Side-chain swaps in a minibinder against a Rhodobacterales aldolase

The target is 2,4-dihydroxyhept-2-ene-1,7-dioic acid aldolase from Rhodobacterales, or possibly one domain of it.

Target sequence: MNARATLETEKGSRYMAALCHHFGRKLETGLDGGSGWINFPFGRCELLATDSTLNLRVAAQTAPELGKLKGVVTSHLERFAFRENPQLEWIGAPQGDGPTDLDQ

Starting binder sequence: SQMTKEELMIEAEDAAQRMMDMAKKMLIASGTGEFTEEAKAEIKKMYKVMAKMYEEHGGEKFLTLDQFYELVKKH

Here is the predicted structure of the unmutated complex.
């Protein structure tokens, strides 16, 4: 089960680095140029920063785990980006690579 | 060697997040959705240290204590 969100911001690289640094104290994380990732016990978060956006993708095996992952990422990003008062809207993404998979 | 301003700000933001995570745990442990008076006193002490450190490293204003509580309770 997957979901994604996009934050319009010029500080995307900063927020991505801050997220990966924070969770990287206890979890496996990676950061390479404009992309990053975080391996949670209950799923995975992938990040892509451009000059004008921070793009987020989350994946988990179950709906409760996906909901927890969205909540954890949203809460930490809203705290980092408090001056911008971000309004994240998570959109379900198709599971797998098949074009016939539809998400709600 | 010298840390960049960006690296210092990332460290300050990480420390602030760890404090908010601790405060969230205290809120959950209360079982009521409200902080105990003991928790509020401890949070205020940590907040003062954190706000000073955040502003010294980043040169930017930190959250007010009220905003801090609101962000912790929101999530």
């Amino acid at each position: 089960m997957n979901a994604r969100a996009t934050l319009e911001t010029e500080k995307g690289s900063r927020y991505m680095a801050a997220l990966c640094h924070h969770f990287g104290r206890k979890l496996e994380t990676g950061l390479d140029g404009g992309s990053g990732w975080i391996n949670f016990p209950f799923g995975r978060c992938e990040l892509l920063a451009t000059d004008s956006t921070l793009n987020l993708r989350v994946a988990a095996q179950t709906a409760p785990e996906l909901g927890k992952l969205k909540g954890v990422v949203t809460s930490h990003l809203e705290r980092f980006a408090f001056r911008e008062n971000p309004q994240l809207e998570w959109i379900g993404a198709p599971q797998g690579d098949g074009p016939t998979d539809l998400d709600q | 060697s010298q840390m960049t301003k960006e690296e210092l700000m990332i460290e300050a933001e990480d420390a602030a997040q760890r404090m908010m995570d601790m405060a969230k745990k205290m809120l959950i442990a209360s079982g009521t959705g409200e902080f105990t008076e003991e928790a509020k006193a401890e949070i205020k002490k940590m907040y003062k240290v954190m706000a000073k450190m955040y502003e010294e490293h980043g040169g930017e204003k930190f959250l007010t204590l009220d905003q801090f509580y609101e962000l912790v309770k929101k999530h």

All structures and binding effects here are computed by a model, not measured.

What does I10L/D21S, in the binder's first helix, do to the starting design? It is predicted to improve binding greatly and becomes the current lead. Ile10 touched only the target's His21, whereas Leu10 also covers its Ala17 and Ala18. Ser21 gives up aspartate's hydrogen bond to target His22 and replaces a salt bridge to Arg79 with a hydrogen bond. Broader nonpolar packing may explain the gain, but neither swap is tested alone.

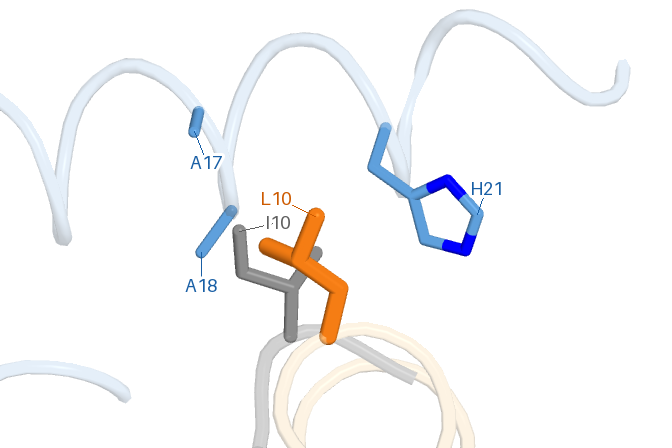
I10L beside target Ala17, Ala18 and His21, with the old side chain gray, the new one orange and target residues blue. The close-ups each come from a single predicted structure, whose polar contacts are dashed; a bond that most other predictions lack is treated as absent in the text.

How does S21T/L63I, in the first helix and a loop, compare? This mutant scores far below the current lead. Thr21 loses the hydrogen bond to target Arg79 and rests against Gln104 instead. Ile63 still meets target Phe82, and binder Lys74 gains a salt bridge to target Glu78. Both new side chains branch close to the backbone, which may fit poorly, but either could be responsible.

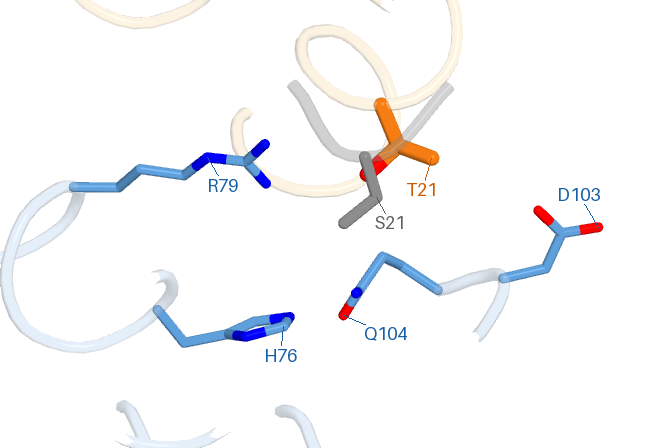
S21T among target His76, Arg79, Asp103 and Gln104.

What follows from K74G in the third helix? The swap is predicted to be highly damaging, and the model cannot place the binder reliably. Lys74 donated a hydrogen bond to target Asn85. Glycine removes that side chain and also tends to destabilize helices, so the cost may involve both the contact and the fold.

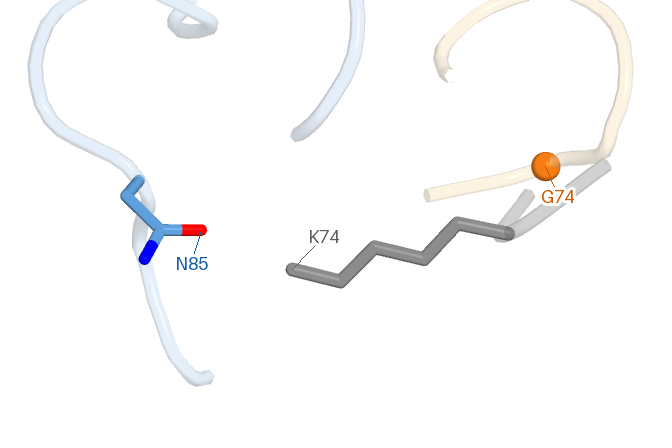
K74G near target Asn85, laid onto the earlier design's pose.

And L71E, in the same helix? It is predicted to impair binding severely, leaving no trustworthy bound arrangement. Leu71 lay against target Arg79 and Phe82. Glutamate might seem a natural partner for arginine, but this site probably rewards nonpolar contact with the arginine's carbon chain and the neighboring ring, where a charge would be costly to bury.

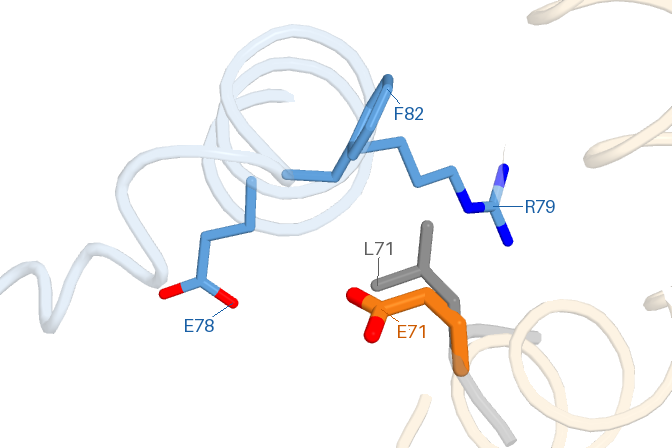
L71E with target Glu78, Arg79 and Phe82, overlaid on the earlier pose.

Where does L10S/I28L, both in the first helix, rank? It scores far below the current lead, and its placement is uncertain. Small, polar serine cannot offer the surface that Leu10 presented to target Ala17, Ala18 and His21. Binder Ile28 had no consistent target contact, making L10S the likelier cause, though an effect of I28L on the fold cannot be excluded.

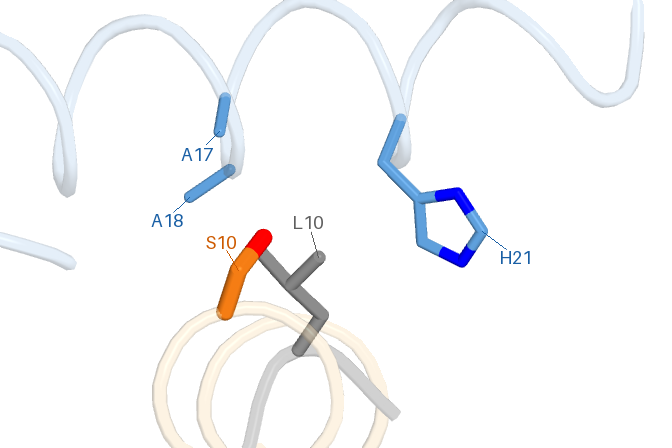
L10S facing target Ala17, Ala18 and His21.

What happens with M9K in the first helix? The swap is predicted to be advantageous and is carried forward. Met9 leaned on target Arg14, and Lys9 now puts a positive charge near that positive residue, which would ordinarily be unfavorable. Binder Asp14 also regains packing against target His22, so a small shift of the helix may help, but the contacts do not clearly explain the gain.

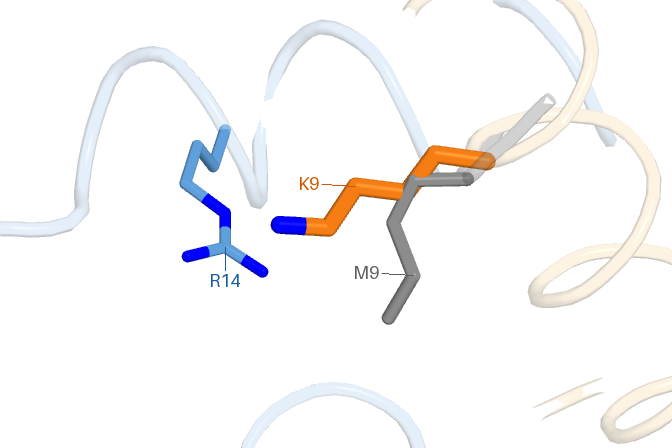
M9K next to target Arg14.

How does the loop swap K61Y fare? It is predicted to impair binding heavily, with no dependable model of the complex. Lys61 formed a hydrogen bond to target Arg83 through its backbone, which tyrosine could in principle keep. The bulky ring may disturb the loop that positions this bond, although the contacts alone cannot show that.

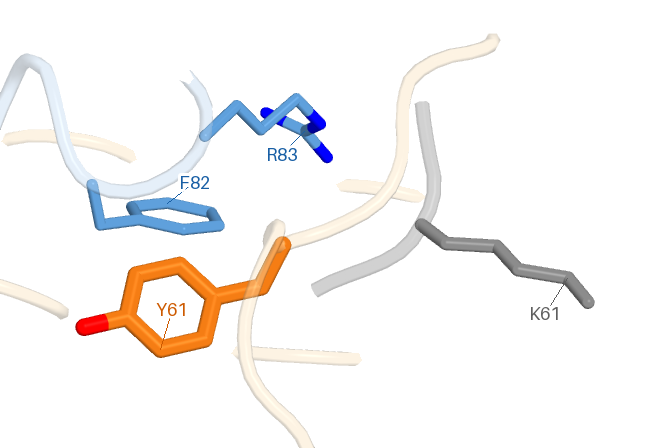
K61Y near target Phe82 and Arg83, superimposed on the earlier pose.

What is the effect of L10F in the first helix? The mutant scores far below the current lead and has no convincing docked position. Leu10 sat against Ala17, Ala18 and His21 on a target helix. Phenylalanine is also hydrophobic, so its larger size and rigid, flat shape are the probable difficulty.

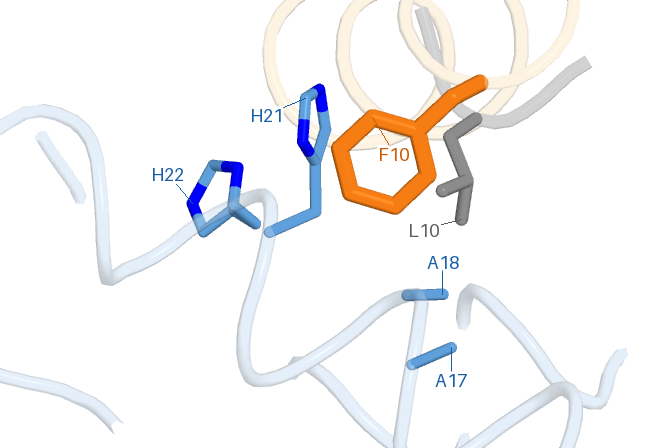
L10F with target Ala17, Ala18, His21 and His22, laid onto the earlier pose.

What about L63P in the loop? This swap is predicted to be very damaging, and the binder's position becomes uncertain. Leu63 supplied a nonpolar partner for target Phe82. Proline has less reach and restricts the backbone, so it may both weaken that contact and reshape the loop.

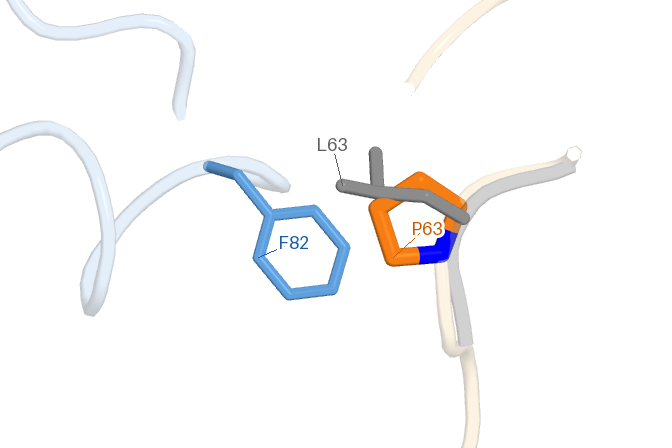
L63P beside target Phe82, overlaid on the earlier pose.

How does Y54R/L63F, in the second helix and the loop, perform? It scores far below the current lead, without a reliable bound structure. Tyr54 and Leu63 both touched target Phe82, and Tyr54 also hydrogen-bonded to target Arg83. Arg54 would bring like charge toward that arginine, while Phe63 might crowd the shared patch. The paired swaps leave these explanations unresolved.

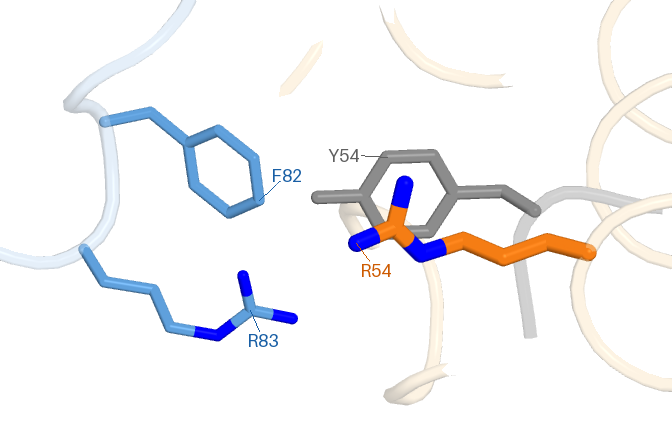
Y54R near target Phe82 and Arg83, superimposed on the earlier pose.

What comes of Q17L/H75N, in the first helix and at the binder's C-terminus? The pair is predicted to impair binding. Leu17 keeps glutamine's packing with target His22, His76, Arg79 and Phe80, but cannot make its hydrogen bonds to Arg79 and the His76 backbone. Binder His75 touched target Ser75 and Glu78 and hydrogen-bonded to Glu78 and Arg79, whereas Asn75 only grazes Glu78. Elsewhere, binder Met20 gains contact with target Phe82 and binder Leu71 loses target Arg79. Lost polar interactions at either swapped position could account for the decline.

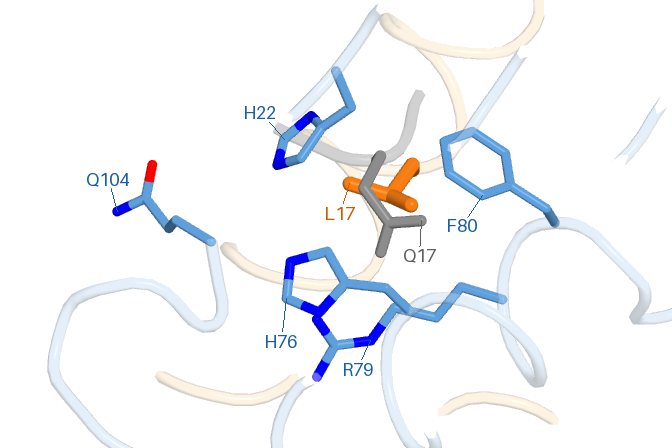
Q17L among target His22, His76, Arg79, Phe80 and Gln104.

What does G58V do in the second helix? It scores above the current lead and takes its place. Gly58 had no persistent target contact, and Val58 merely brushes target Arg14, while binder Leu71 and His75 lose packing with target Arg79 and Ser75, respectively. These contacts do not explain the improvement, though valine might help pack the binder itself.

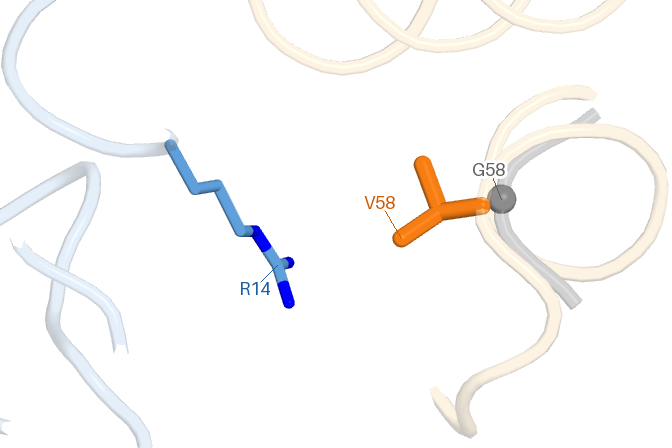
G58V near target Arg14.

How does the first helix take E11S? The swap is predicted to be tolerated, with about the same score, and the current lead keeps Glu11. Glutamate's hydrogen bond to target His21 dwindles to a faint touch from serine, and binder Ser21 loses contact with target Gln104. Neither interaction seems to contribute much here.

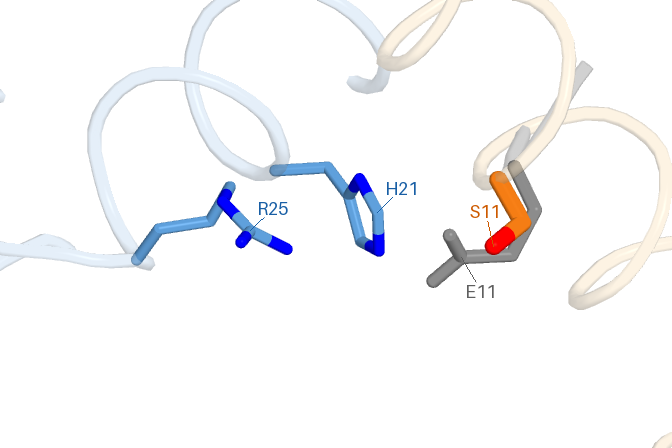
E11S with target His21 and Arg25.

What results from L71F in the third helix? It is predicted to improve binding and joins the current lead. Leu71 had by now retained only target Phe82, while Phe71 spans both Arg79 and Phe82. Binder Met20 also reaches Phe82. Binder Gln17 exchanges packing on target His22 for a hydrogen bond and loses its bond to the target's His76 backbone, and binder Asp14 loses packing with target His21. A broad ring plausibly suits this patch, since aromatic faces associate well with both arginine and other rings.

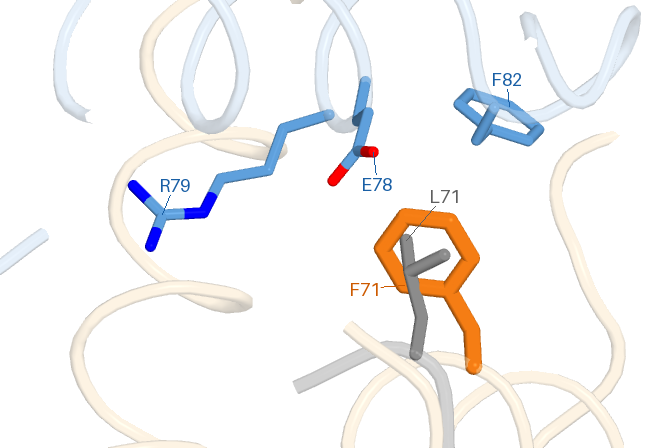
L71F beside target Glu78, Arg79 and Phe82.

Where does K9Y/D14Q, in the first helix, stand? The mutant scores far below the current lead. Tyr9 looks favorable, keeping contact with target Arg14 and replacing like charge with a hydrogen bond. Gln14, however, loses aspartate's salt bridge to target Arg25 and hydrogen bond to His22, instead bonding to His21 and simply resting on Arg25. Binder Glu60 gains contacts with target Lys11 and Arg83, but binder Gln17 loses its bond to target Arg79, and binder His75 its packing on target Glu78. Removing the charge of Asp14 is a plausible cause, though it is not isolated.

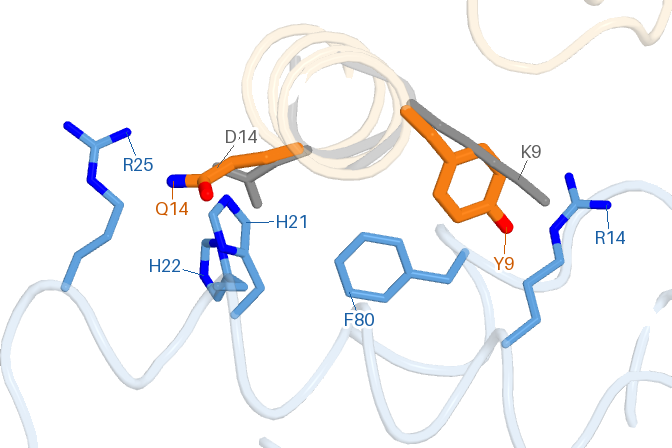
K9Y/D14Q with target Arg14, His21, His22, Arg25 and Phe80.

What about L10S/E60Y, in the first helix and the loop? The combination is predicted to be severely damaging, and no credible binding mode emerges. It removes both Leu10, which covered target Ala17 and His21, and Glu60, which formed a salt bridge with target Arg14. Both mutants containing L10S fare badly, which casts suspicion on serine, but each carries a second swap.

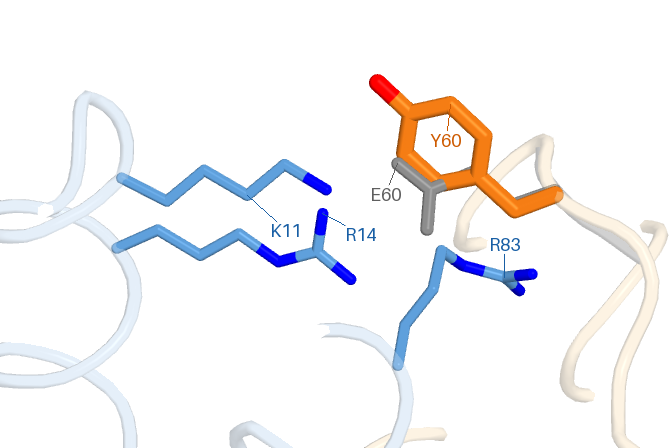
E60Y near target Lys11, Arg14 and Arg83, laid onto the earlier pose.

How does F71Y in the third helix compare? It scores about level with the current lead, so Phe71 stays. Tyrosine keeps contact with target Phe82, trades Arg79 for Glu78 and Asn85, and hydrogen-bonds to the Glu78 backbone. Binder Ser21 picks up target Arg79, while binder Lys9 loses packing on target Arg14. Either ring appears suitable, with no net benefit from the added hydroxyl.

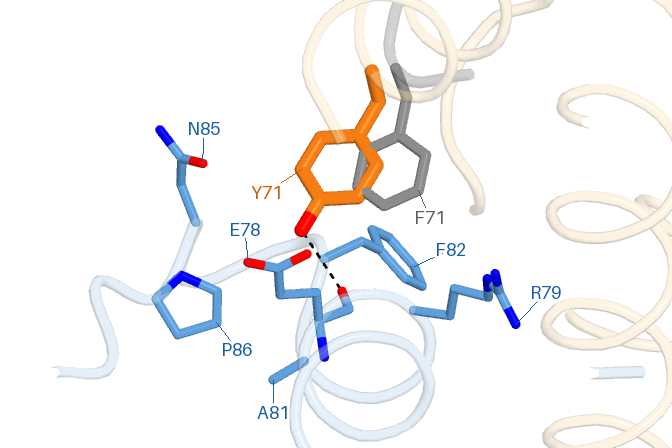
F71Y among target Glu78, Arg79, Ala81, Phe82, Asn85 and Pro86.

What is the outcome of K25M in the first helix? It is predicted to leave binding essentially unchanged and is not kept. Lys25 only skimmed the target's terminal Gln104, and Met25 finds no lasting partner. The position probably lies too far toward the edge for its charge to matter.

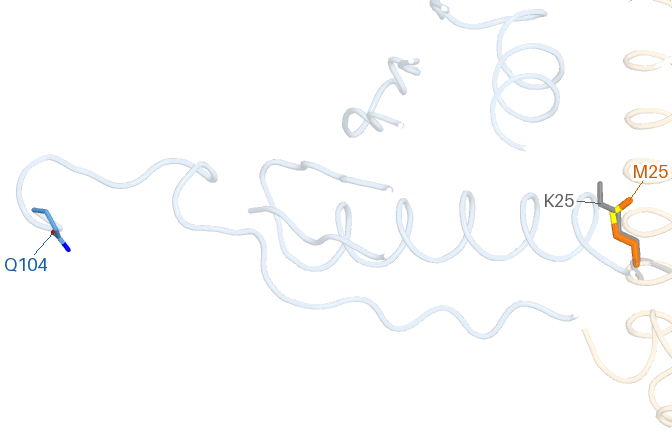
K25M near target Gln104.

What does L10F do now that G58V and L71F are present? It again scores below the current lead, though less drastically, and Leu10 stays. Phe10 keeps target Ala17 and His21 and adds Ala18, but binder Tyr54 loses a hydrogen bond to target Arg14. The ring may fit only by shifting its surroundings, so extra contact need not mean better predicted binding.

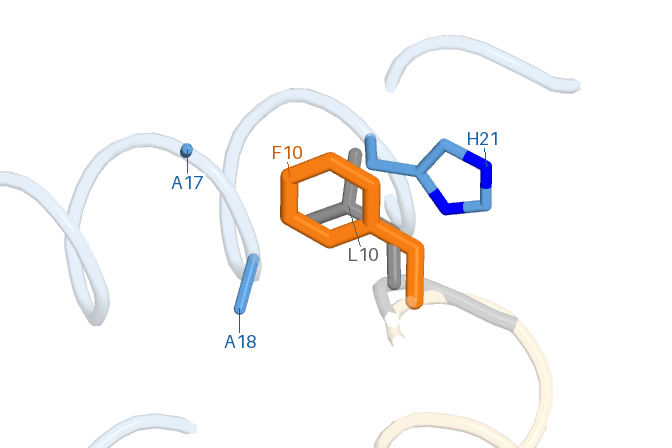
L10F against target Ala17, Ala18 and His21.

The best design overall carries M9K/I10L/D21S/G58V/L71F. It scores far above the start, and its interface is predicted with confidence.

Final binder sequence: SQMTKEELKLEAEDAAQRMMSMAKKMLIASGTGEFTEEAKAEIKKMYKVMAKMYEEHVGEKFLTLDQFYEFVKKH

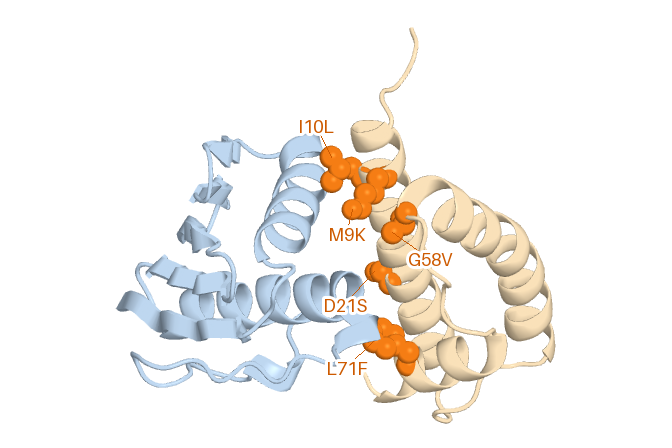
The final complex, with the target pale blue, the binder pale orange and side chains that differ from the start as orange spheres.

The predictions favor a binder that covers two target patches with well-fitted nonpolar side chains. At target Ala17 and His21, they prefer leucine at binder position 10 over the bulkier phenylalanine. Around target Arg79 and Phe82, they favor phenylalanine or tyrosine at binder position 71, supported by the binder's Met20, Tyr54, Phe62 and Leu63.

Around these patches, the target's arginines and histidines are best met by acidic and hydrogen-bonding groups: binder Asp14 for target His22 and Arg25, binder Gln17 for His22 and Arg79, binder Glu13 and Glu60 for Arg14, and the backbone of binder Lys61 for Arg83. The binder's Lys9 and Val58 are favored for unclear reasons, its Ser21 is favored only as tested alongside Leu10, and its positions 11 and 25 tolerate the swaps tried. In the binder, the predictions argue against glutamate at 71, glycine at 74, proline at 63 and tyrosine at 61. With less certainty, because the swaps are paired, they also discourage serine at 10 and giving up the polar contacts of positions 14, 17, 21, 54, 60 and 75.